The target is a PTS EIIB type-3 domain-containing protein from Bacilli.

Target sequence: MANILLCCNEGMSTSFLVKKMQEVADANGLKVKIWAVSEPKVDTESKEADVVLLGPQIAFMRDTIAERLGTRIPVQAINAEDFGRLNASKILKEGLMLIRKNREEKGE

Starting nanobody, numbered sequentially along the chain: EVKLVESGGGLVQPGGSLRLSCAASGSISSLFATGWYRQTPGKQRDLVADITRSGYINYGDSVKGRFTISRDNTKNTVYLQMNSLKPEDTAVYYCYGSKNQIDRYWGQGTQVTVSS

Folding the sequences together gives this model.
């Protein structure tokens, strides 16, 4: 099971992306949980996440958020073009790759 | 490249205390984070504590309130004060530094055993 947390200030656009990413995961038989929160909730919600993906509107906060969360959870900004095009497959793949690499570095 | 050397492990009775030290060969202020993971046989490494470059501190749930991480940048050293030790804390404790959130440099590990 991979837990993917999206963080964006725009709930409606993020809701569509979450739905499309879940559809891609289901179609490929992947066991994932995907949900979205606004930035003020990211510290609390990330406790149950394996990766945090930031919408492009808050990408400038990536380093600050990553510093707050430490090394347990990778934090990455979503490419603005992929976000705008709702390229759910690419965004999901990149999130899963970050989870896999972090687990490998932790000895999993 | 940063080299990390742990010290301070050993055998201690339940309820006791230990202080681990981790000396770095390079500047720890240039790393994204430094800290400690621990591992029991057959299990993955679990976060004990880390401290980021800006000073944010994260603890694992099982050690929060009992362990304290600190850093001395002038000595390039990270410390883990472990109080109220329990048998469940028995593990190899690894110091680590990371250049980003994912890539980590690991020390050799130091054994901590909590037993009567």
């Amino acid at each position: 099971m991979a837990n993917i947390l999206l963080c964006c200030n725009e709930g409606m656009s993020t809701s569509f992306l979450v739905k499309k990413m879940q559809e891609v995961a289901d179609a490929n038989g992947l066991k994932v949980k995907i949900w979205a929160v606004s930035e003020p909730k990211v510290d609390t919600e990330s406790k149950e996440a394996d990766v945090v993906l930031l919408g492009p509107q808050i990408a400038f906060m990536r380093d600050t958020i990553a510093e707050r969360l430490g090394t347990r959870i990778p934090v990455q900004a979503i490419n603005a073009e992929d976000f705008g095009r709702l390229n759910a497959s690419k965004i999901l793949k990149e999130g899963l790759m970050l989870i896999r690499k972090n687990r490998e570095e932790k000895g999993e | 490249e940063v080299k990390l050397v742990e010290s301070g492990g050993g055998l201690v009775q339940p309820g006791g205390s230990l202080r681990l030290s981790c000396a770095a060969s390079g500047s720890i202020s240039s790393l994204f984070a430094t800290g400690w993971y621990r591992q029991t046989p057959g299990k993955q490494r679990d976060l004990v504590a880390d401290i980021t470059r800006s000073g944010y501190i994260n603890y694992g749930d099982s050690v929060k309130g009992r362990f304290t991480i600190s850093r001395d940048n002038t000595k390039n050293t990270v410390y883990l004060q472990m109080n109220s030790l329990k048998p469940e804390d028995t593990a190899v404790y690894y110091c680590y530094g990371s250049k980003n959130q994912i890539d980590r440099y690991w020390g050799q590990g130091t054994q901590v055993t909590v037993s009567s």

Nothing here is measured in an experiment: structures and binding outcomes alike are computed predictions.

## Step 1: F32Y

Is binding to the target preserved in the F32Y variant? No, it is predicted to be reduced, so the starting design remains the baseline. In CDR1, the binder's F32 rests against target residues A66, E67, G70 and T71. Tyrosine adds only a hydroxyl, yet the variant has no reliable pose, so its contacts cannot explain the loss.

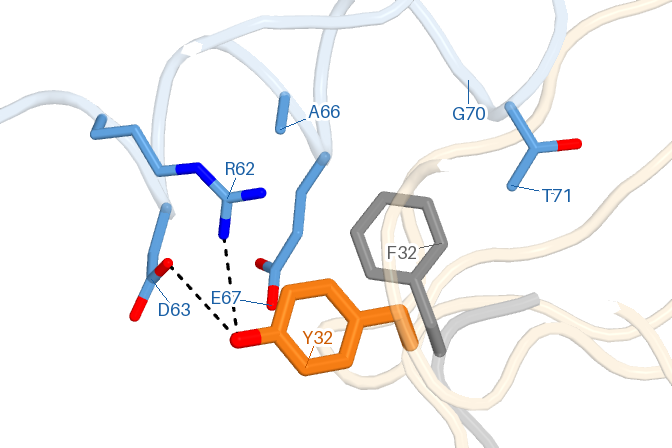
F32Y beside target R62, D63, A66, E67, G70 and T71, with the old side chain gray, the new one orange and target residues blue. Throughout, dashed lines are the polar contacts of just the one model drawn; the text follows the consensus of the predictions, so the two can differ.

## Step 2: T52K

Is T52K a better binder, a worse binder or equivalent? It is predicted to be worse and is dropped. T52 in CDR2 lies against target E67 and hydrogen bonds to its side chain and backbone. Lysine could complement that glutamate's charge, but the complex cannot be modelled with confidence. Its length may be a poor fit here.

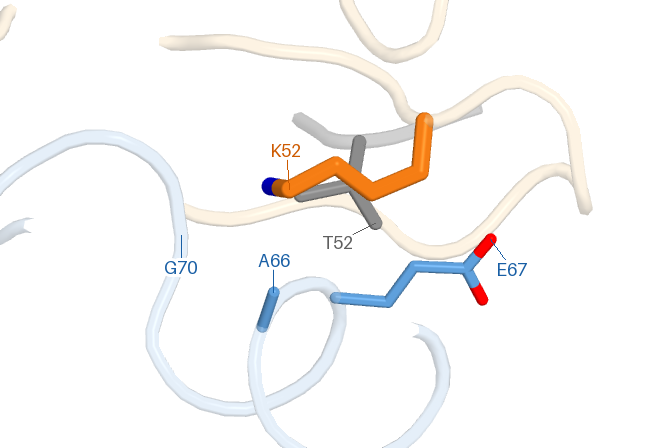
T52K with target A66, E67 and G70.

## Step 3: A33P

Would you agree that A33P binds better than the baseline? The prediction disagrees: it binds worse, and alanine stays. A33 in CDR1 only grazes target T71, and the proline variant's placement is uncertain. Proline restricts the backbone and removes an amide hydrogen, which may disturb the binder's own shape.

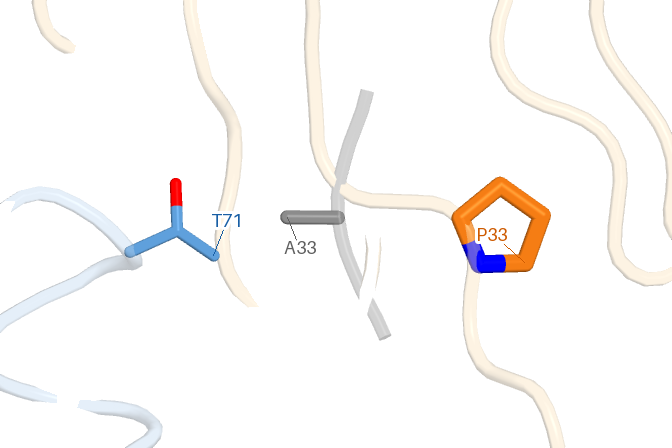
A33P with target T71.

## Step 4: F32K

Would F32K likely compromise the binder's hold? No, the predicted hold tightens greatly, and F32K becomes the baseline. Where F32 lay against target A66, E67, G70 and T71, K32 only brushes the acidic D63 and E67.

The pose also shifts. The binder's framework residue Y37 gains hydrogen bonds to target K106 and to the side chain and backbone of T71. In CDR3, Y96 loses its hydrogen bond to target T71, and Q101 loses its bond to target R62 and its packing against A66. Lysine may suit the acidic surroundings, but its contact is so light that the benefit could come from the rearrangement.

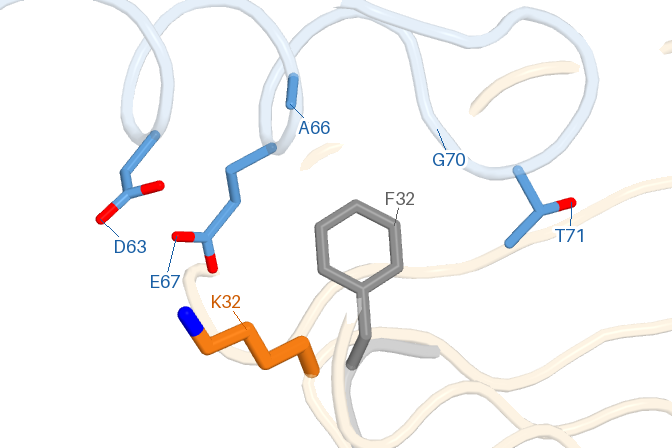
F32K with target D63, A66, E67, G70 and T71.

## Step 5: A33L

Does the A33L variant preserve binding? No, predicted binding falls sharply, and the baseline stands. The binder's A33 makes only glancing contact with target T71, and leucine yields no dependable pose. With proline also unfavorable, this position may have room for little more than a methyl group.

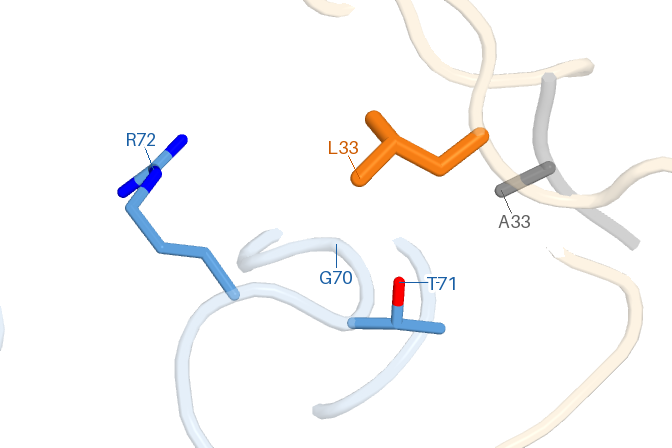
A33L with target G70, T71 and R72.

## Step 6: R104F

Is R104F better, worse or equivalent? It is a far worse binder in the prediction and is set aside. R104 in CDR3 lies against target E105 and forms a salt bridge with it. The variant cannot be placed reliably, but a plausible cost is putting a nonpolar ring beside a carboxylate.

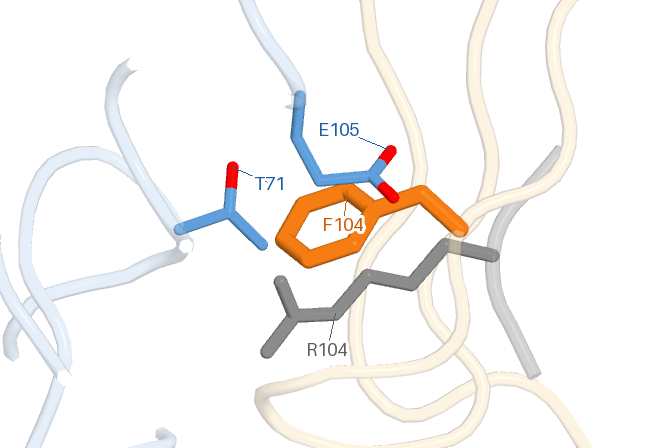
R104F with target T71 and E105.

## Step 7: Y56K

Is it fair to claim that Y56K outperforms the baseline? No, it is predicted to bind worse, so tyrosine stays. Y56 in CDR2 packs against target E67 and R68, which lysine hardly reaches. The binder's W106 gains a hydrogen bond to target E105, while its S54 loses packing against E67. A broad ring probably covers this stretch of helix better than a flexible chain.

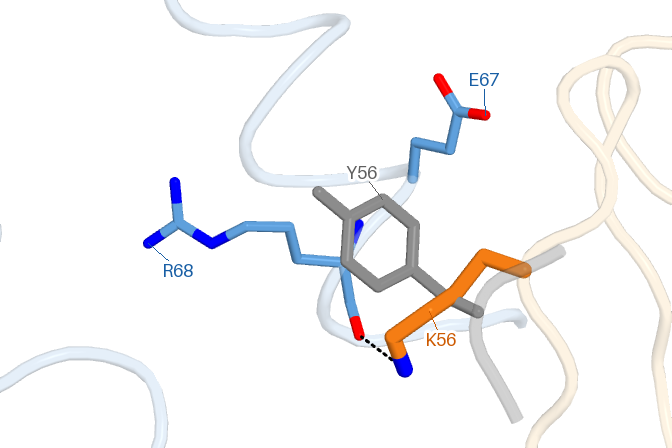
Y56K with target E67 and R68.

## Step 8: D50Q

Is D50Q likely to weaken the hold on the target? Yes, the predicted hold weakens severely, and the substitution is dropped. D50 in CDR2 sits against target G70 and T71, hydrogen bonding to the side chain and backbone of T71. Glutamine gives no trustworthy pose. Being longer and neutral, it may fail to reproduce that close fit to the loop.

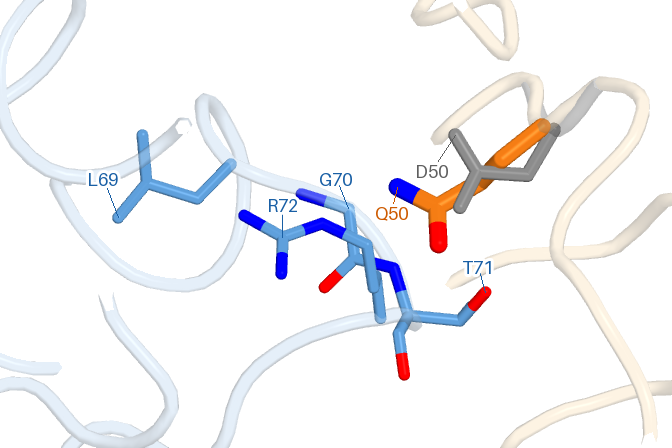
D50Q laid onto the earlier design's pose, with target L69, G70, T71 and R72.

## Step 9: Y56W

Is binding preserved with Y56W? Yes, predicted binding is essentially preserved, and the baseline keeps Y56. Tryptophan covers target E67 and R68 as tyrosine does. The binder's S54 loses its packing against target E67, as it did with Y56K, which suggests that lysine's penalty came from the missing ring.

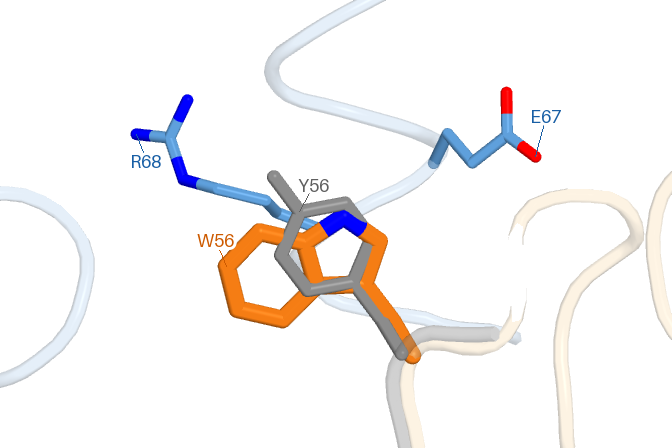
Y56W with target E67 and R68.

## Step 10: D50Y

Does D50Y make a better, worse or equivalent binder? The prediction is far worse, so aspartate remains. A bulky ring replaces the short side chain that bonds to target T71, and no clear binding arrangement emerges. Together with D50Q, this suggests that the ability to hydrogen bond is not enough, and that size or charge matters too.

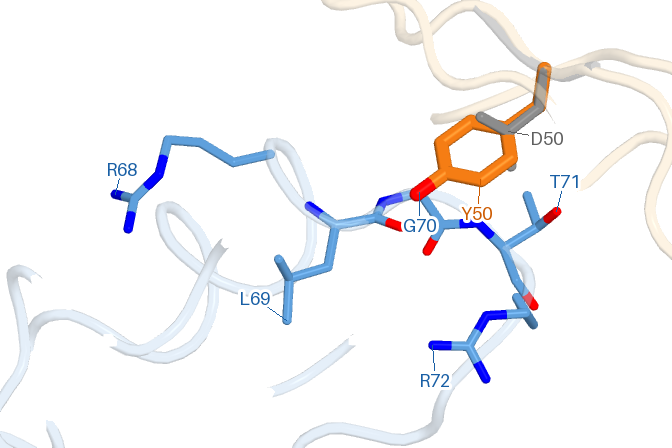
D50Y laid onto the earlier design's pose, with target R68, L69, G70, T71 and R72.

## Step 11: T52R

Would you agree that T52R improves on the baseline? The prediction disagrees: it binds far worse and is not kept. In this baseline, the binder's T52 simply packs against target E67. Arginine packs against E67 and G70 and hydrogen bonds to the backbones of E67 and R68. These added contacts do not explain the loss, though accommodating so large a residue may be costly.

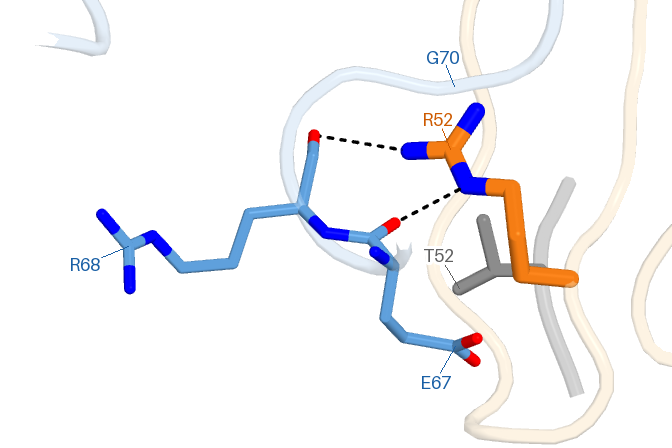
T52R with target E67, R68 and G70.

## Step 12: Y96K

Would Y96K loosen the binder's hold? Yes, the computed hold is much weaker, and tyrosine stays. Y96 in CDR3 rests against target T71, whereas the lysine variant has no well-defined pose. The ring may supply a firm surface for the target loop that a flexible, charged chain cannot.

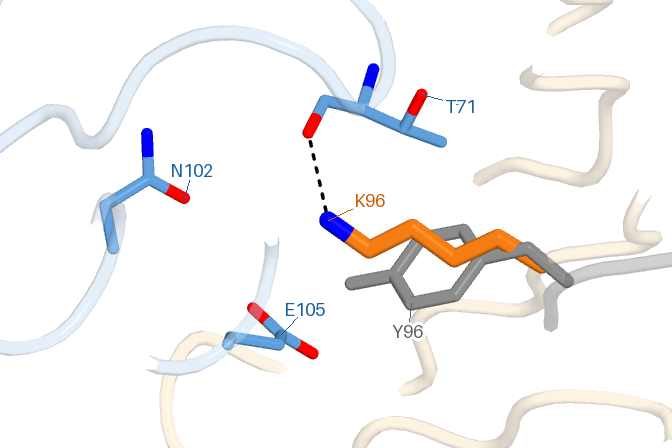
Y96K with target T71, N102 and E105.

## Step 13: T52I

Does T52I preserve binding to the target? No, modelled binding is reduced, and the baseline is unchanged. Isoleucine packs against target E67 as threonine does, but the binder's S54 loses its backbone hydrogen bond and packing with E67. The binder's Y37 also loses its bond to target K106. A larger, nonpolar residue may unsettle the polar contacts nearby.

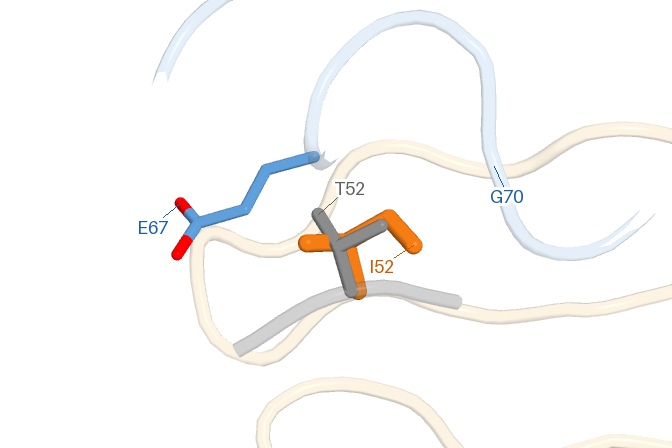
T52I with target E67 and G70.

## Step 14: S98Y

Is S98Y better, worse or equivalent? It is a better binder by prediction and joins F32K in the baseline. S98 in CDR3 has no consistent target contact, while tyrosine lightly touches target R62 and T71. The binder's W106 gains a hydrogen bond to target E105, and its R104 loses the salt bridge to that residue. The ring may fill spare space, but these contacts do not clearly explain the gain.

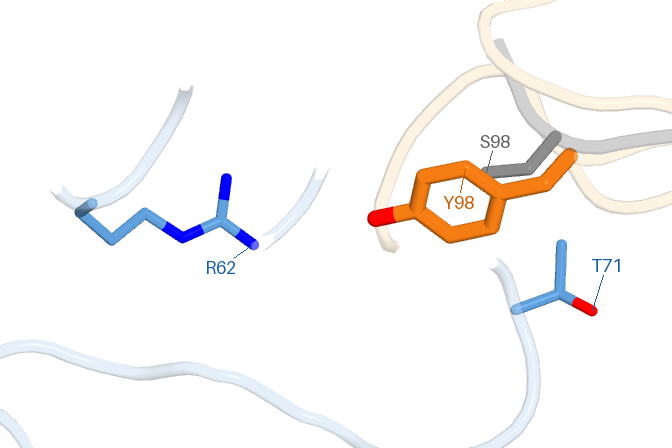
S98Y with target R62 and T71.

## Step 15: K32F

Is it fair to claim that K32F beats the baseline? No, it is predicted to bind far worse, so lysine stays. The binder's K32 now sits near the like-charged target R62, and phenylalanine replaces that pairing with packing against D63 and A66.

The binder's Y98 gains packing against target T71, and its Y98 and Q101 gain hydrogen bonds to the backbones of target G70 and V75, respectively. However, binder Y37 loses its bond to the backbone of target R72, and the backbone of binder R53 loses its bond to target E67. These mixed changes do not account for so large a drop.

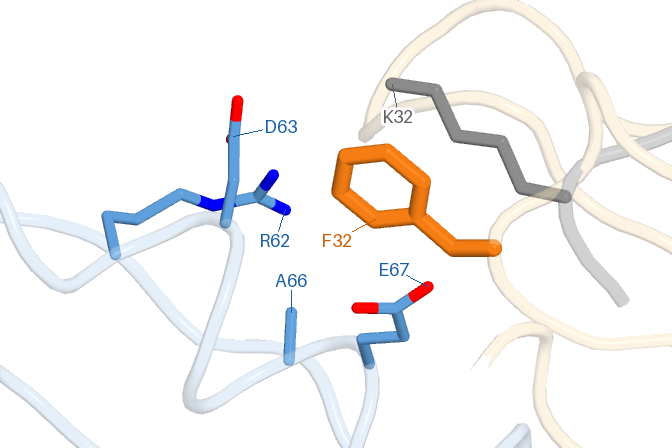
K32F with target R62, D63, A66 and E67.

## Step 16: T52S

Would T52S compromise the hold on the target? No, the hold is expected to tighten, and T52S joins F32K+S98Y in the baseline. Here threonine and serine both pack against target E67 and hydrogen bond to it. The binder's K32 is no longer close to target R62, although its R53 loses a backbone bond to target E67 and its S54 loses packing there. Since all the larger replacements fared worse, removing a methyl group may ease a tight fit.

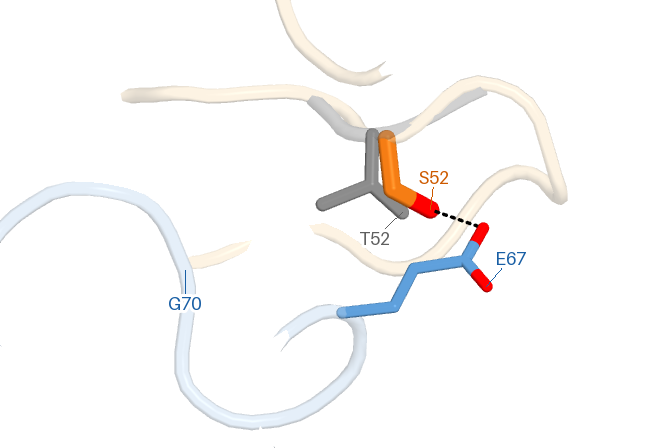
T52S with target E67 and G70.

## Step 17: K32F with S52 in place

Is binding preserved when K32F is made on this baseline? Yes, predicted binding is essentially the same, and K32 is retained. Lysine now has no stable target contact, while phenylalanine lies against target D63, A66 and E67. The binder's Q44 and Y96 gain packing against target E108 and E105, respectively, and its L47 loses contact with target R72. The same substitution was very costly before T52S, so the preference at position 32 appears to depend on position 52.

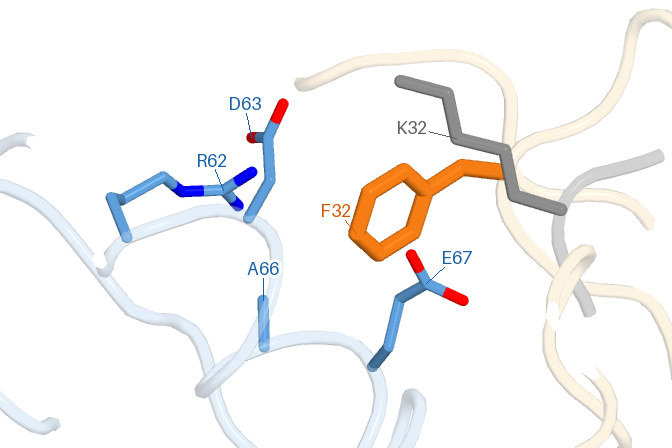
K32F with target R62, D63, A66 and E67.

## Step 18: R104S

Is R104S a better binder, a worse binder or equivalent? It is predicted to be equivalent, so the baseline keeps arginine. The binder's R104 again has packing and a salt bridge with target E105, which serine replaces with a hydrogen bond. Elsewhere, binder L47 loses contact with target R72, and binder K32 comes near target R62. Set beside R104F, this suggests that polarity matters more here than positive charge.

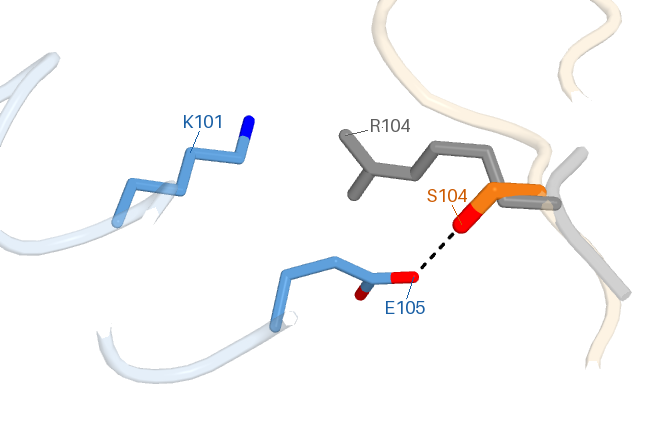
R104S with target K101 and E105.

## What the predictions favor

The best design is F32K+T52S+S98Y. It is predicted to bind far better than the starting nanobody, and its interface is modelled with confidence.

Final sequence: EVKLVESGGGLVQPGGSLRLSCAASGSISSLKATGWYRQTPGKQRDLVADISRSGYINYGDSVKGRFTISRDNTKNTVYLQMNSLKPEDTAVYYCYGYKNQIDRYWGQGTQVTVSS

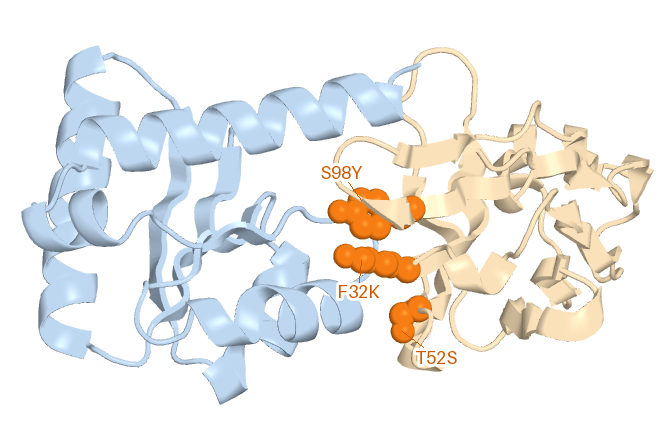
The whole final complex, with the target pale blue, the binder pale orange and the side chains of F32K+T52S+S98Y as orange spheres.

The predictions favor a binder that grips the target loop from G70 to R72. The binder's D50 and Y37 supply hydrogen bonds there, while its Y96 and L47 supply packing. A short acidic residue is preferred at 50 and an aromatic one at 96.

Against target E67 and R68, the predictions favor a small hydroxyl side chain at binder position 52 and tyrosine or tryptophan at 56, supported by hydrogen bonds from the binder's S54 and N58. Opposite target E105, a polar residue at 104 appears sufficient, whether arginine or serine. The framework residues Y37, R45 and W106 lie against target K106, though no substitution tests them.

Tyrosine at binder position 98 and lysine at 32 are favored despite little direct contact, but lysine's advantage over phenylalanine disappears once S52 is present. The predictions argue against tyrosine at 32, proline or leucine at 33, glutamine or tyrosine at 50, larger residues at 52, lysine at 56 or 96, and phenylalanine at 104.